User: The target is a DUF4347 domain-containing protein from Enterobacterales.

Target sequence: MILIVCTDDPELEHVASASMAQYQSVFKSSYKIFHSELRLLEQNENLFIISHGAFQGDNDRPVIGDKAQAFYVNGDTLYLNVKSIFPPGYTGNVYIDACESADSTEVLLSFAQTFYLELHADSPASKVFGLTGVSSGLIPLPDNTAWVNVSLENQ

Starting nanobody, numbered sequentially: QVQLQESGGGLVQPGGSLRLSCAASGRTFSDYFMSWFRQAPGKEREFVATAGKSGTNTFYADSVQGRFTVSRDNAKNTVYLQMNSLKPEDTAVYYCAIGKSGGSTSSADYWGQGTQVTVSS

The predicted pose of the binder on its target:
């Protein structure tokens, strides 16, 4: 499942449609968080969150959301808002394709880390991946080495 | 003609609760998002919460998650905001908005006139 976490963004809608067109075996459905009723994930289905990100975009808190800053959300609040789409015993992985979604410091967790901590309490077998620095182009495939596994300290 | 009427605002102490209502008239909005926004003095209008068409697809801003609950009654064409554990920073004019999408002021087709919420000791 691709989930677009923005109010309105033609660029991200194009990224979603282009990724689905090029890799139909990986990207099977696309939803916009404010335009669609979300379906339940299948137990082993991967979730691809696409958005615009900033590591310190809200008073030194990492956020994703709109490019024009009309809407932003942090990682734990995003999980709490969408957790009903995760089935009991969920084992899929979450890939957060947003700029700086895996960026962190010694004192500040990344966006992806804050999402992971909430998800892990409900779905301990699932992993969360983010990107360091700039994100651009199509959604990276799960085997792309640009994905940082925030479920592990050394990924 | 479409009209949105907010009610339930007022003065409350910190830690208190209020329930806002917004009744829509002039047409049905079962295919729309019903949302709450707020504007504090000297600030831009900000997103608070939205309820999707079924009322089960809800989304809350960071500042209200876990304290506020949005719900809707499509038979009454009405959206509600239950506000618990109120803080002084929740002081604002609260606006009801209806649109084909939630989350942004630019996506709202209809606005209420607002209801004042004041949280002070």
């Amino acid at each position: 499942m691709i989930l677009i976490v923005c109010t309105d963004d033609p660029e991200l809608e194009h990224v979603a449609s282009a990724s689905m067109a090029q890799y139909q075996s990986v990207f099977k459905s696309s939803y916009k968080i404010f335009h669609s009723e979300l379906r339940l994930l299948e137990q082993n289905e991967n979730l691809f969150i696409i958005s615009h990100g900033a590591f310190q975009g809200d008073n030194d808190r990492p956020v994703i959301g709109d490019k024009a800053q009309a809407f932003y959300v942090n990682g734990d609040t995003l999980y709490l808002n969408v957790k009903s789409i995760f089935p009991p015993g969920y084992t899929g992985n979450v890939y957060i394709d947003a700029c700086e979604s895996a960026d962190s410091t010694e004192v500040l967790l990344s966006f992806a880390q804050t999402f992971y901590l909430e998800l892990h309490a409900d779905s301990p077998a699932s992993k969360v991946f983010g990107l360091t620095g700039v994100s651009s182009g199509l959604i990276p495939l799960p085997d792309n080495t640009a994905w940082v596994n925030v479920s592990l300290e050394n990924q | 003609q479409v009209q949105l009427q907010e009610s339930g605002g007022g003065l409350v102490q910190p830690g208190g609760s209020l329930r806002l209502s917004c009744a829509a008239s002039g047409r049905t909005f079962s295919d729309y998002f019903m949302s709450w926004f707020r504007q504090a003095p000297g600030k831009e209008r900000e997103f608070v919460a939205t309820a999707g068409k079924s009322g089960t697809n809800t989304f809350y801003a960071d500042s209200v998650q876990g304290r506020f609950t949005v719900s809707r009654d499509n038979a009454k064409n009405t959206v509600y905001l239950q506000m618990n554990s109120l803080k002084p920073e929740d002081t604002a004019v609260y606006y009801c908005a209806i649109g084909k999408s939630g989350g942004s002021t630019s996506s709202a087709d209809y606005w209420g006139q607002g209801t004042q919420v004041t949280v002070s000791s």

All structures and binding changes here are computed predictions, not experimental observations.

Is G103R with S104D neutral for binding?

Model: No, it is predicted to be very detrimental. In CDR3, Gly103 lies close to the target's Thr7, Phe34, Ala70 and Phe71, and Ser104 rests against Thr7. The candidate has no reliable docked position. Two larger, charged side chains may not fit this partly aromatic patch, though neither can be blamed separately.

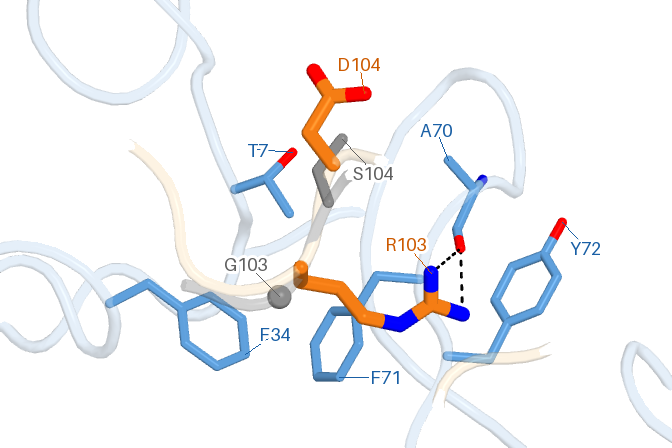
G103R and S104D near the target's Thr7, Phe34 and Phe71, with old side chains gray, new ones orange and target residues blue. Dashes in these pictures mark polar contacts in a single prediction; the text follows the consensus of the predictions, so the two can differ.

User: Is F33M with N57Y likely to harm binding?

Model: No, it is likely neutral. In CDR1, Phe33 lies against the target's Phe34 and His35, whereas methionine only grazes Phe34. In CDR2, Tyr57 trades asparagine's hydrogen bond to the target's Ser36 backbone for one to the Ile33 backbone, and packs against Ile33 and Leu38. Loss and gain may cancel, and the parent stays.

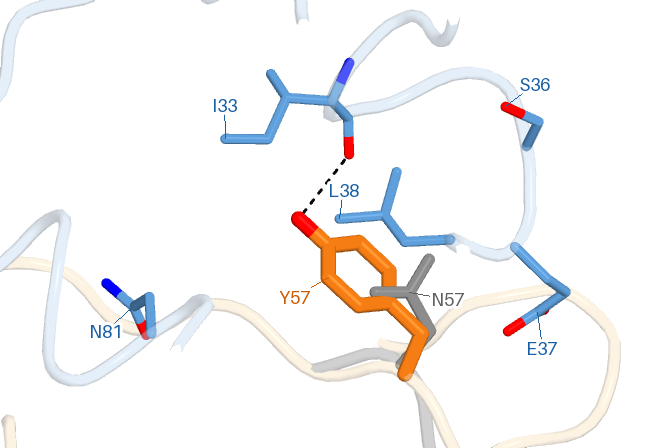
N57Y with the target's Ile33, Ser36 and Leu38.

User: What would you expect N57Q to do to binding strength?

Model: Probably strengthen it, according to the prediction. Glutamine gives up the bond to the target's Ser36 backbone, but bonds to the Leu38 backbone and packs against Glu37 and Leu38. Its extra methylene seems to provide useful reach along this loop. The binder's Phe33 also gains contact with the target's Ser36, and framework Phe47 with the target's Phe34. This candidate becomes the parent.

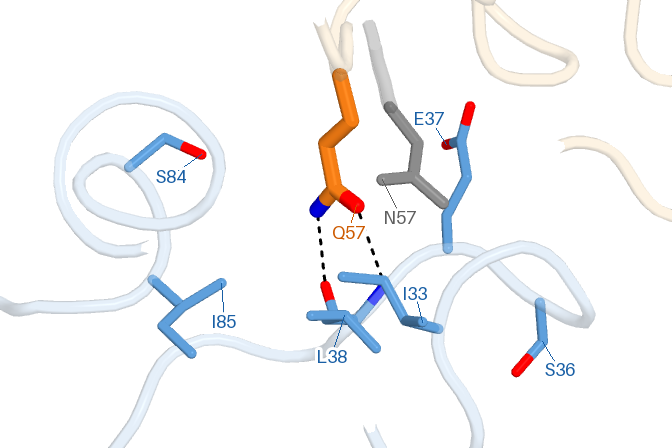
N57Q with the target's Ser36, Glu37 and Leu38.

User: Could K100I with S101I give a tighter hold?

Model: No, the predicted hold is looser. In CDR3, Lys100 skims the target's Phe34 and His35, and Ser101 sits against His35. Both isoleucines end up by the target's Thr7 instead, while the binder's Ser54 and Gln57 lose their hydrogen bonds and packing, respectively, with its Glu37. The greasy pair seems to shift the binder at the expense of CDR2's grip.

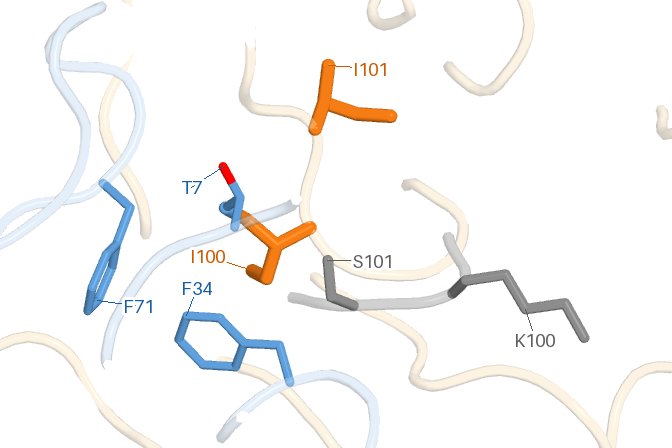
K100I and S101I near the target's Thr7 and Phe34, with the old binder overlaid on the new pose.

User: Does F33W with Q57N improve binding, or is it a liability?

Model: Neither; it is predicted to be neutral. Trp33 keeps contact with the target's Phe34 and His35 but not Ser36, and Asn57 touches Glu37 without reaching Leu38. The binder's Phe47 loses the target's Phe34, and Ser54 loses its backbone bond to Glu37. Since glutamine outperforms asparagine earlier, tryptophan may be compensating, though the contacts don't show how. The parent keeps Gln57.

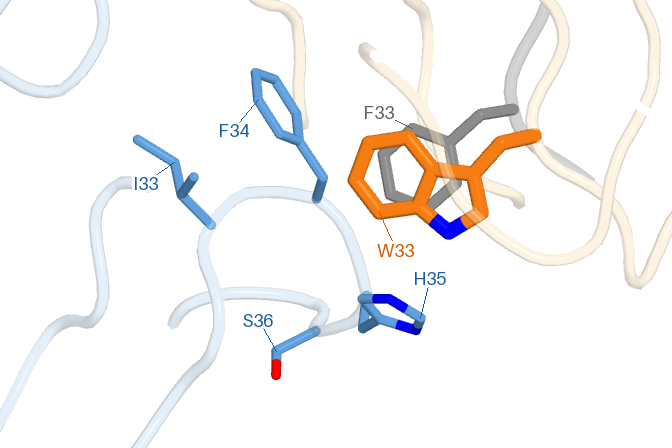
F33W with the target's Phe34, His35 and Ser36.

User: Is K53W a neutral change for binding?

Model: Yes, it is modelled as neutral. This CDR2 position keeps its backbone hydrogen bond to the target's Glu37, and the new ring lies against Ser36 and Glu37. The binder's Ser101 gains contact with the target's Phe34, but Phe47 loses it, and Gln57 loses its bond to the target's Leu38. The trade looks even, so the mutation is not kept.

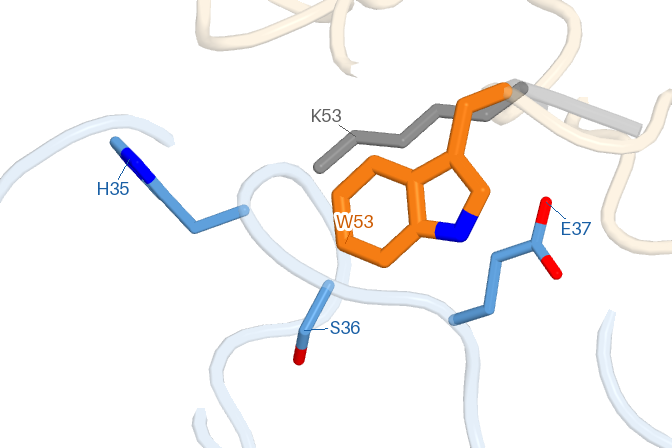
K53W with the target's Ser36 and Glu37.

User: Is F33G with F59Y likely to be harmful?

Model: Yes, it is predicted to be very harmful, with no convincing complex. Glycine removes the ring that covers the target's Phe34, His35 and Ser36. Tyrosine adds a hydroxyl to CDR2's Phe59, which nestles among the target's Ile33, Phe34, Phe71, Val73, Leu78 and Asn81. Either could matter, and this candidate cannot separate them.

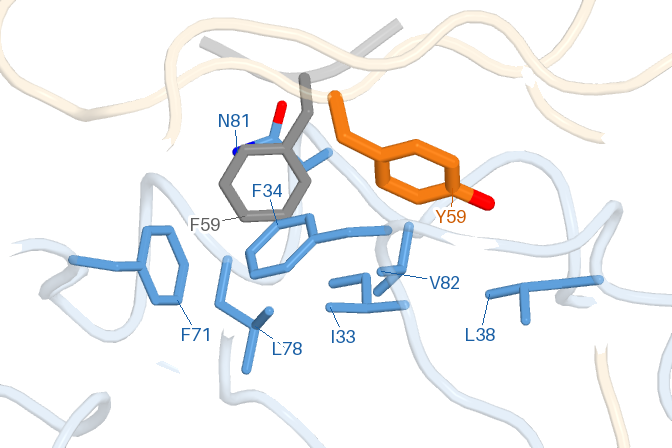
F59Y with the target's Ile33, Phe34, Phe71 and Asn81.

User: What should F59Y with S101D do to binding?

Model: Probably nothing, as modelled. Tyr59 retains the target's Ile33, Phe34 and Asn81 but loses Phe71, Val73 and Leu78. Asp101 keeps serine's contact with the target's His35 and adds a hydrogen bond, a natural pairing of carboxylate and imidazole. That brings no clear gain, and the parent stays.

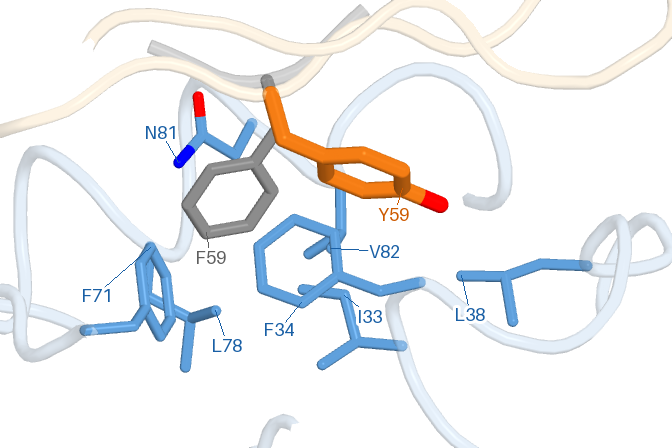
F59Y among the target's Ile33, Phe34, Leu78 and Asn81.

User: Could F59L with G102W tighten the hold?

Model: No, the predicted hold is far looser, and the binder finds no dependable placement. Leucine takes the aromatic ring out of the hydrophobic patch around the target's Ile33 and Phe34. Gly102, in CDR3, makes a backbone-to-backbone hydrogen bond with that Phe34, a close approach that tryptophan could obstruct. Both explanations are plausible.

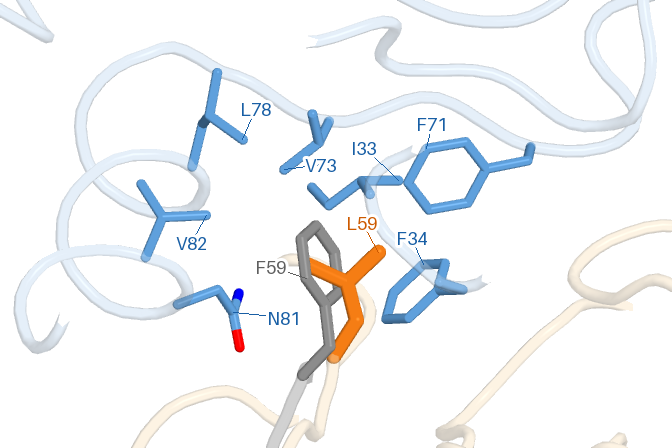
F59L with the target's Ile33, Phe34, Phe71 and Val73.

User: Does F59Y alone improve binding, or is it a liability?

Model: Neither; the prediction is neutral, so Phe59 stays. Tyrosine again holds the target's Ile33, Phe34 and Asn81 while giving up Phe71, Val73 and Leu78, which suggests those last contacts are dispensable. It also points to F33G as the likely problem in the earlier pair, and to S101D doing little.

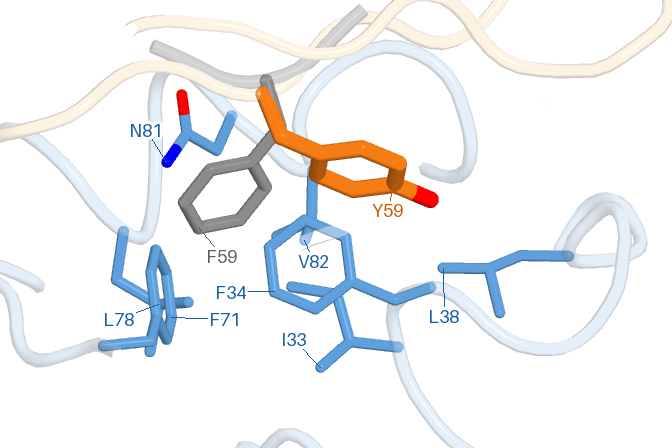
F59Y beside the target's Ile33, Phe34, Phe71 and Asn81.

User: Is S54Y with T56R neutral for binding?

Model: Yes, it is computed to be neutral. In CDR2, Ser54 bonds to the target's Glu37 through both backbone and hydroxyl, whereas tyrosine only brushes it. Arg56 turns threonine's faint contact into packing and a salt bridge with Glu37. The binder's Lys53 also loses its bond to Glu37, and Phe33 its contact with the target's Ser36. The salt bridge may just offset these losses, and the parent is unchanged.

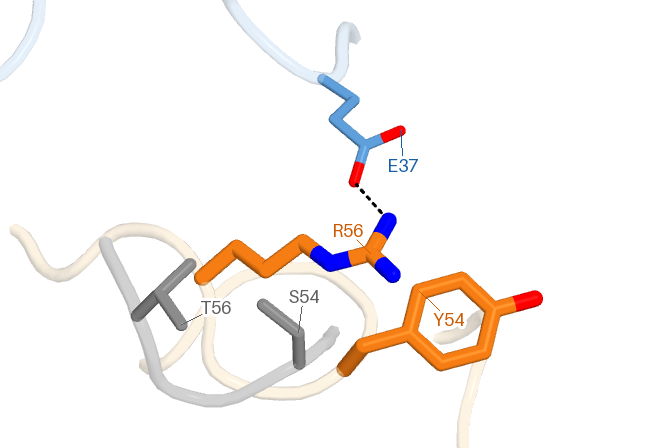
S54Y and T56R with the target's Glu37.

User: Is F33W with G52S likely to harm binding?

Model: No, it is predicted to be beneficial. Trp33 covers the target's Phe34, His35 and Ser36, as phenylalanine does, with a broader ring. In CDR2, Gly52 hardly reaches the target's Glu37, while serine packs against it and adds a hydrogen bond, as suits a hydroxyl beside a carboxylate. The binder's Phe59 loses the target's Phe71, Val73 and Leu78. Either mutation could supply the gain, and both enter the parent.

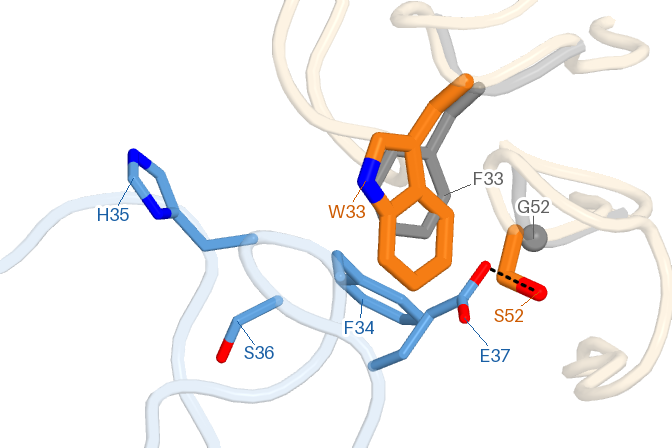
F33W and G52S with the target's Phe34, His35, Ser36 and Glu37.

User: What would you expect from K53W with S101Y?

Model: Probably stronger binding, going by the model. Trp53 packs against the target's Ser36 and Glu37, and a side-chain hydrogen bond to Glu37 replaces lysine's backbone one. Tyr101 meets the target's His35 with a ring in place of serine's small side chain. K53W alone is neutral in an earlier parent, so the gain may come from Tyr101 or from tryptophan's new surroundings. Both mutations are carried forward.

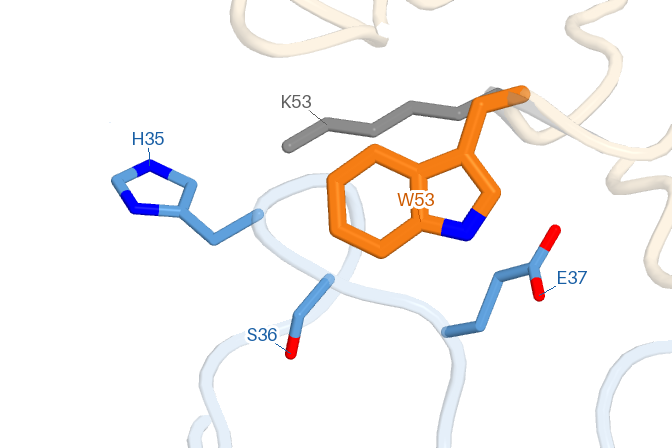
K53W beside the target's His35, Ser36 and Glu37.

User: Could W33F with Y101S give a tighter hold?

Model: No, a looser one is predicted. Both reversions keep their packing partners on the target: Phe34, His35 and Ser36 for position 33, and His35 for position 101. But in this parent Trp33 also donates a hydrogen bond to the target's Phe34 backbone, which phenylalanine cannot do. That bond, the larger rings, or both appear worth keeping.

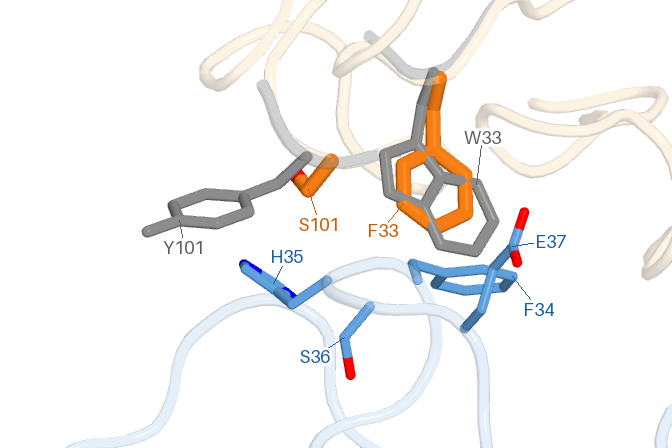
W33F and Y101S with the target's Phe34, His35 and Ser36.

User: Does F59V with S104Y improve binding, or is it a liability?

Model: It is a predicted liability. Val59 keeps the target's Ile33 and Phe34 and exchanges Asn81 for Phe71. Tyr104 retains serine's contact with the target's Thr7 and adds Asp8, while the binder's Gln57 loses its bond to the target's Leu38 backbone. Valine may fill the patch less well than a ring, but tyrosine could share the blame.

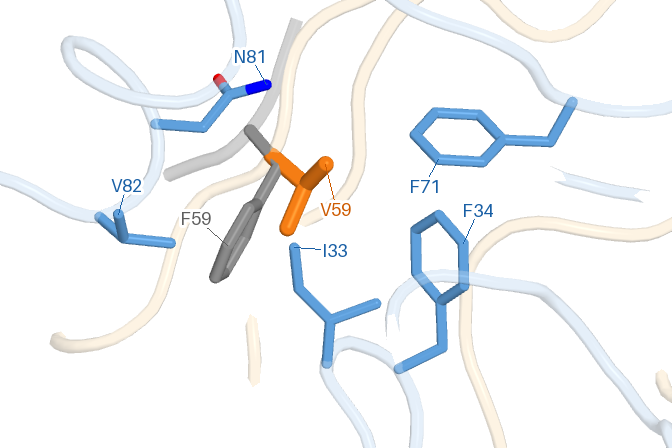
F59V with the target's Ile33, Phe34, Phe71 and Asn81.

User: Is F59V with G102L neutral for binding?

Model: No, it is modelled as very detrimental. Val59 keeps the target's Ile33, Phe34 and Asn81 and adds Phe71. Leu102 presses against that Phe34 but loses glycine's backbone hydrogen bond to it. The drop is larger than with the previous Val59 candidate, suggesting that a bulky side chain at 102 holds the two backbones apart.

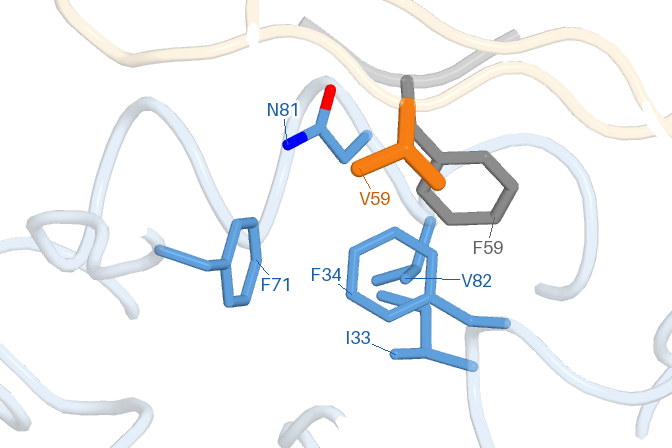
F59V among the target's Ile33, Phe34, Asn81 and Val82.

User: Is Y101W with G103R likely to be harmful?

Model: Yes, severe harm is predicted. Position 101 moves from the target's His35 to Phe34. Gly103 skirts the target's Thr7, Phe34 and Phe71, but arginine only grazes Thr7. The binder's Phe47 loses the target's Phe71, and Ser104 loses Thr7. Both candidates containing Arg103 fare very badly, hinting that it displaces CDR3, although it never appears alone.

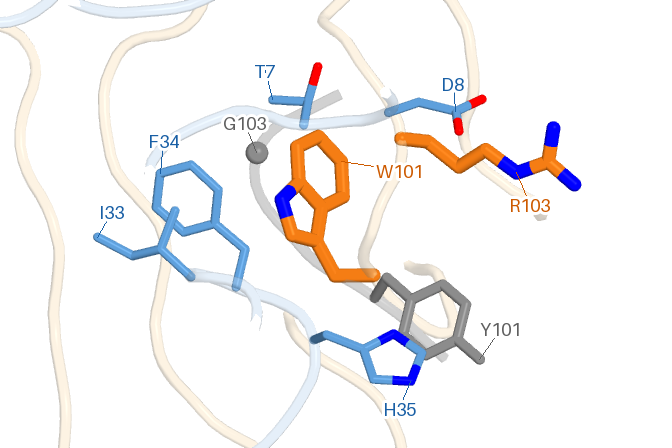
Y101W and G103R with the target's Thr7, Phe34 and His35.

User: What should S54I with G103S do to binding strength?

Model: It is predicted to weaken it greatly. Ile54 touches the target's Glu37 but loses both of serine's hydrogen bonds, though the binder's Thr56 gains one. Ser103 makes no lasting contact, and the binder's Phe47, Ser52 and Asp62 lose packing with the target's Phe71, Glu37 and Asn74, respectively. An earlier candidate tolerates losing Ser54, albeit with Arg56 alongside, so even a small side chain at 103 may be disruptive.

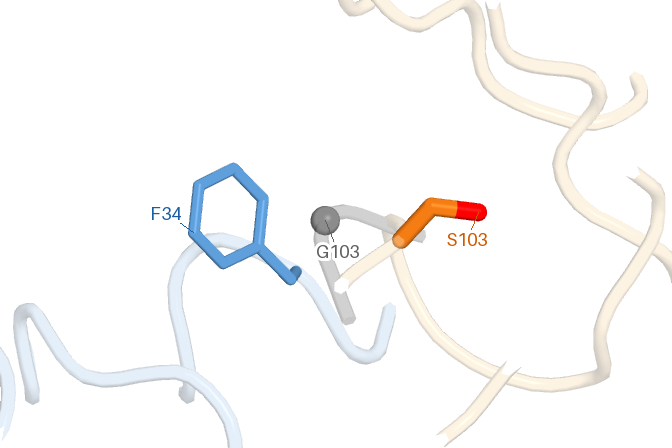
G103S with the target's Phe34.

User: Which design is best overall, and what does this target want from a binder?

Model: The best carries F33W, G52S, K53W, N57Q and S101Y. It is predicted to bind far better than the start, with a confidently modelled interface.

Final sequence: QVQLQESGGGLVQPGGSLRLSCAASGRTFSDYWMSWFRQAPGKEREFVATASWSGTQTFYADSVQGRFTVSRDNAKNTVYLQMNSLKPEDTAVYYCAIGKYGGSTSSADYWGQGTQVTVSS

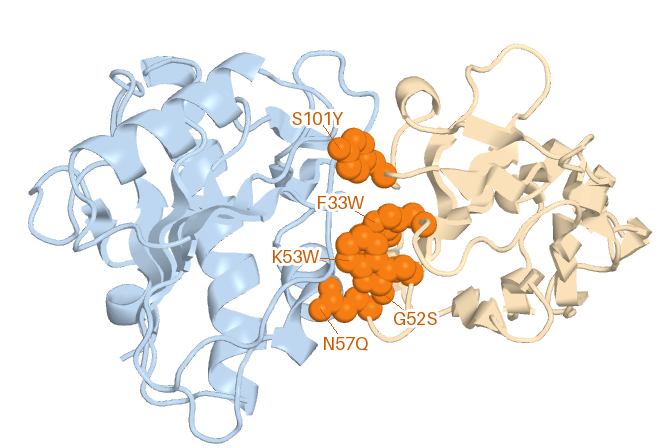
The whole final complex, with the target pale blue, the binder pale orange and side chains that differ from the start as orange spheres.

The predictions favor a binder that wraps the target's loop from Ile33 to Leu38. Aromatic rings suit its Phe34 and His35 end: the binder's Trp33, Tyr101, Phe47 and a ring at 59, where tyrosine does about as well as phenylalanine. The target's Glu37 is best served by hydrogen-bond donors, here Ser52, Trp53 and Ser54, while the binder's Gln57 reaches the Leu38 backbone.

Further along, the binder's Tyr60 backbone bonds to the target's Asn81, Asp62 bonds to Asn74 and Thr77, and Gln65 rests against helical Thr77 and Leu80. These positions are never varied, so their importance is untested.

The predictions also favor keeping glycine at binder positions 102 and 103, probably so that CDR3 can lie close to the target's Phe34. They disfavor glycine at 33, aliphatic side chains at 59 and paired isoleucines at 100 and 101. Each warning rests on combined mutations, so the blame on any one residue remains an inference.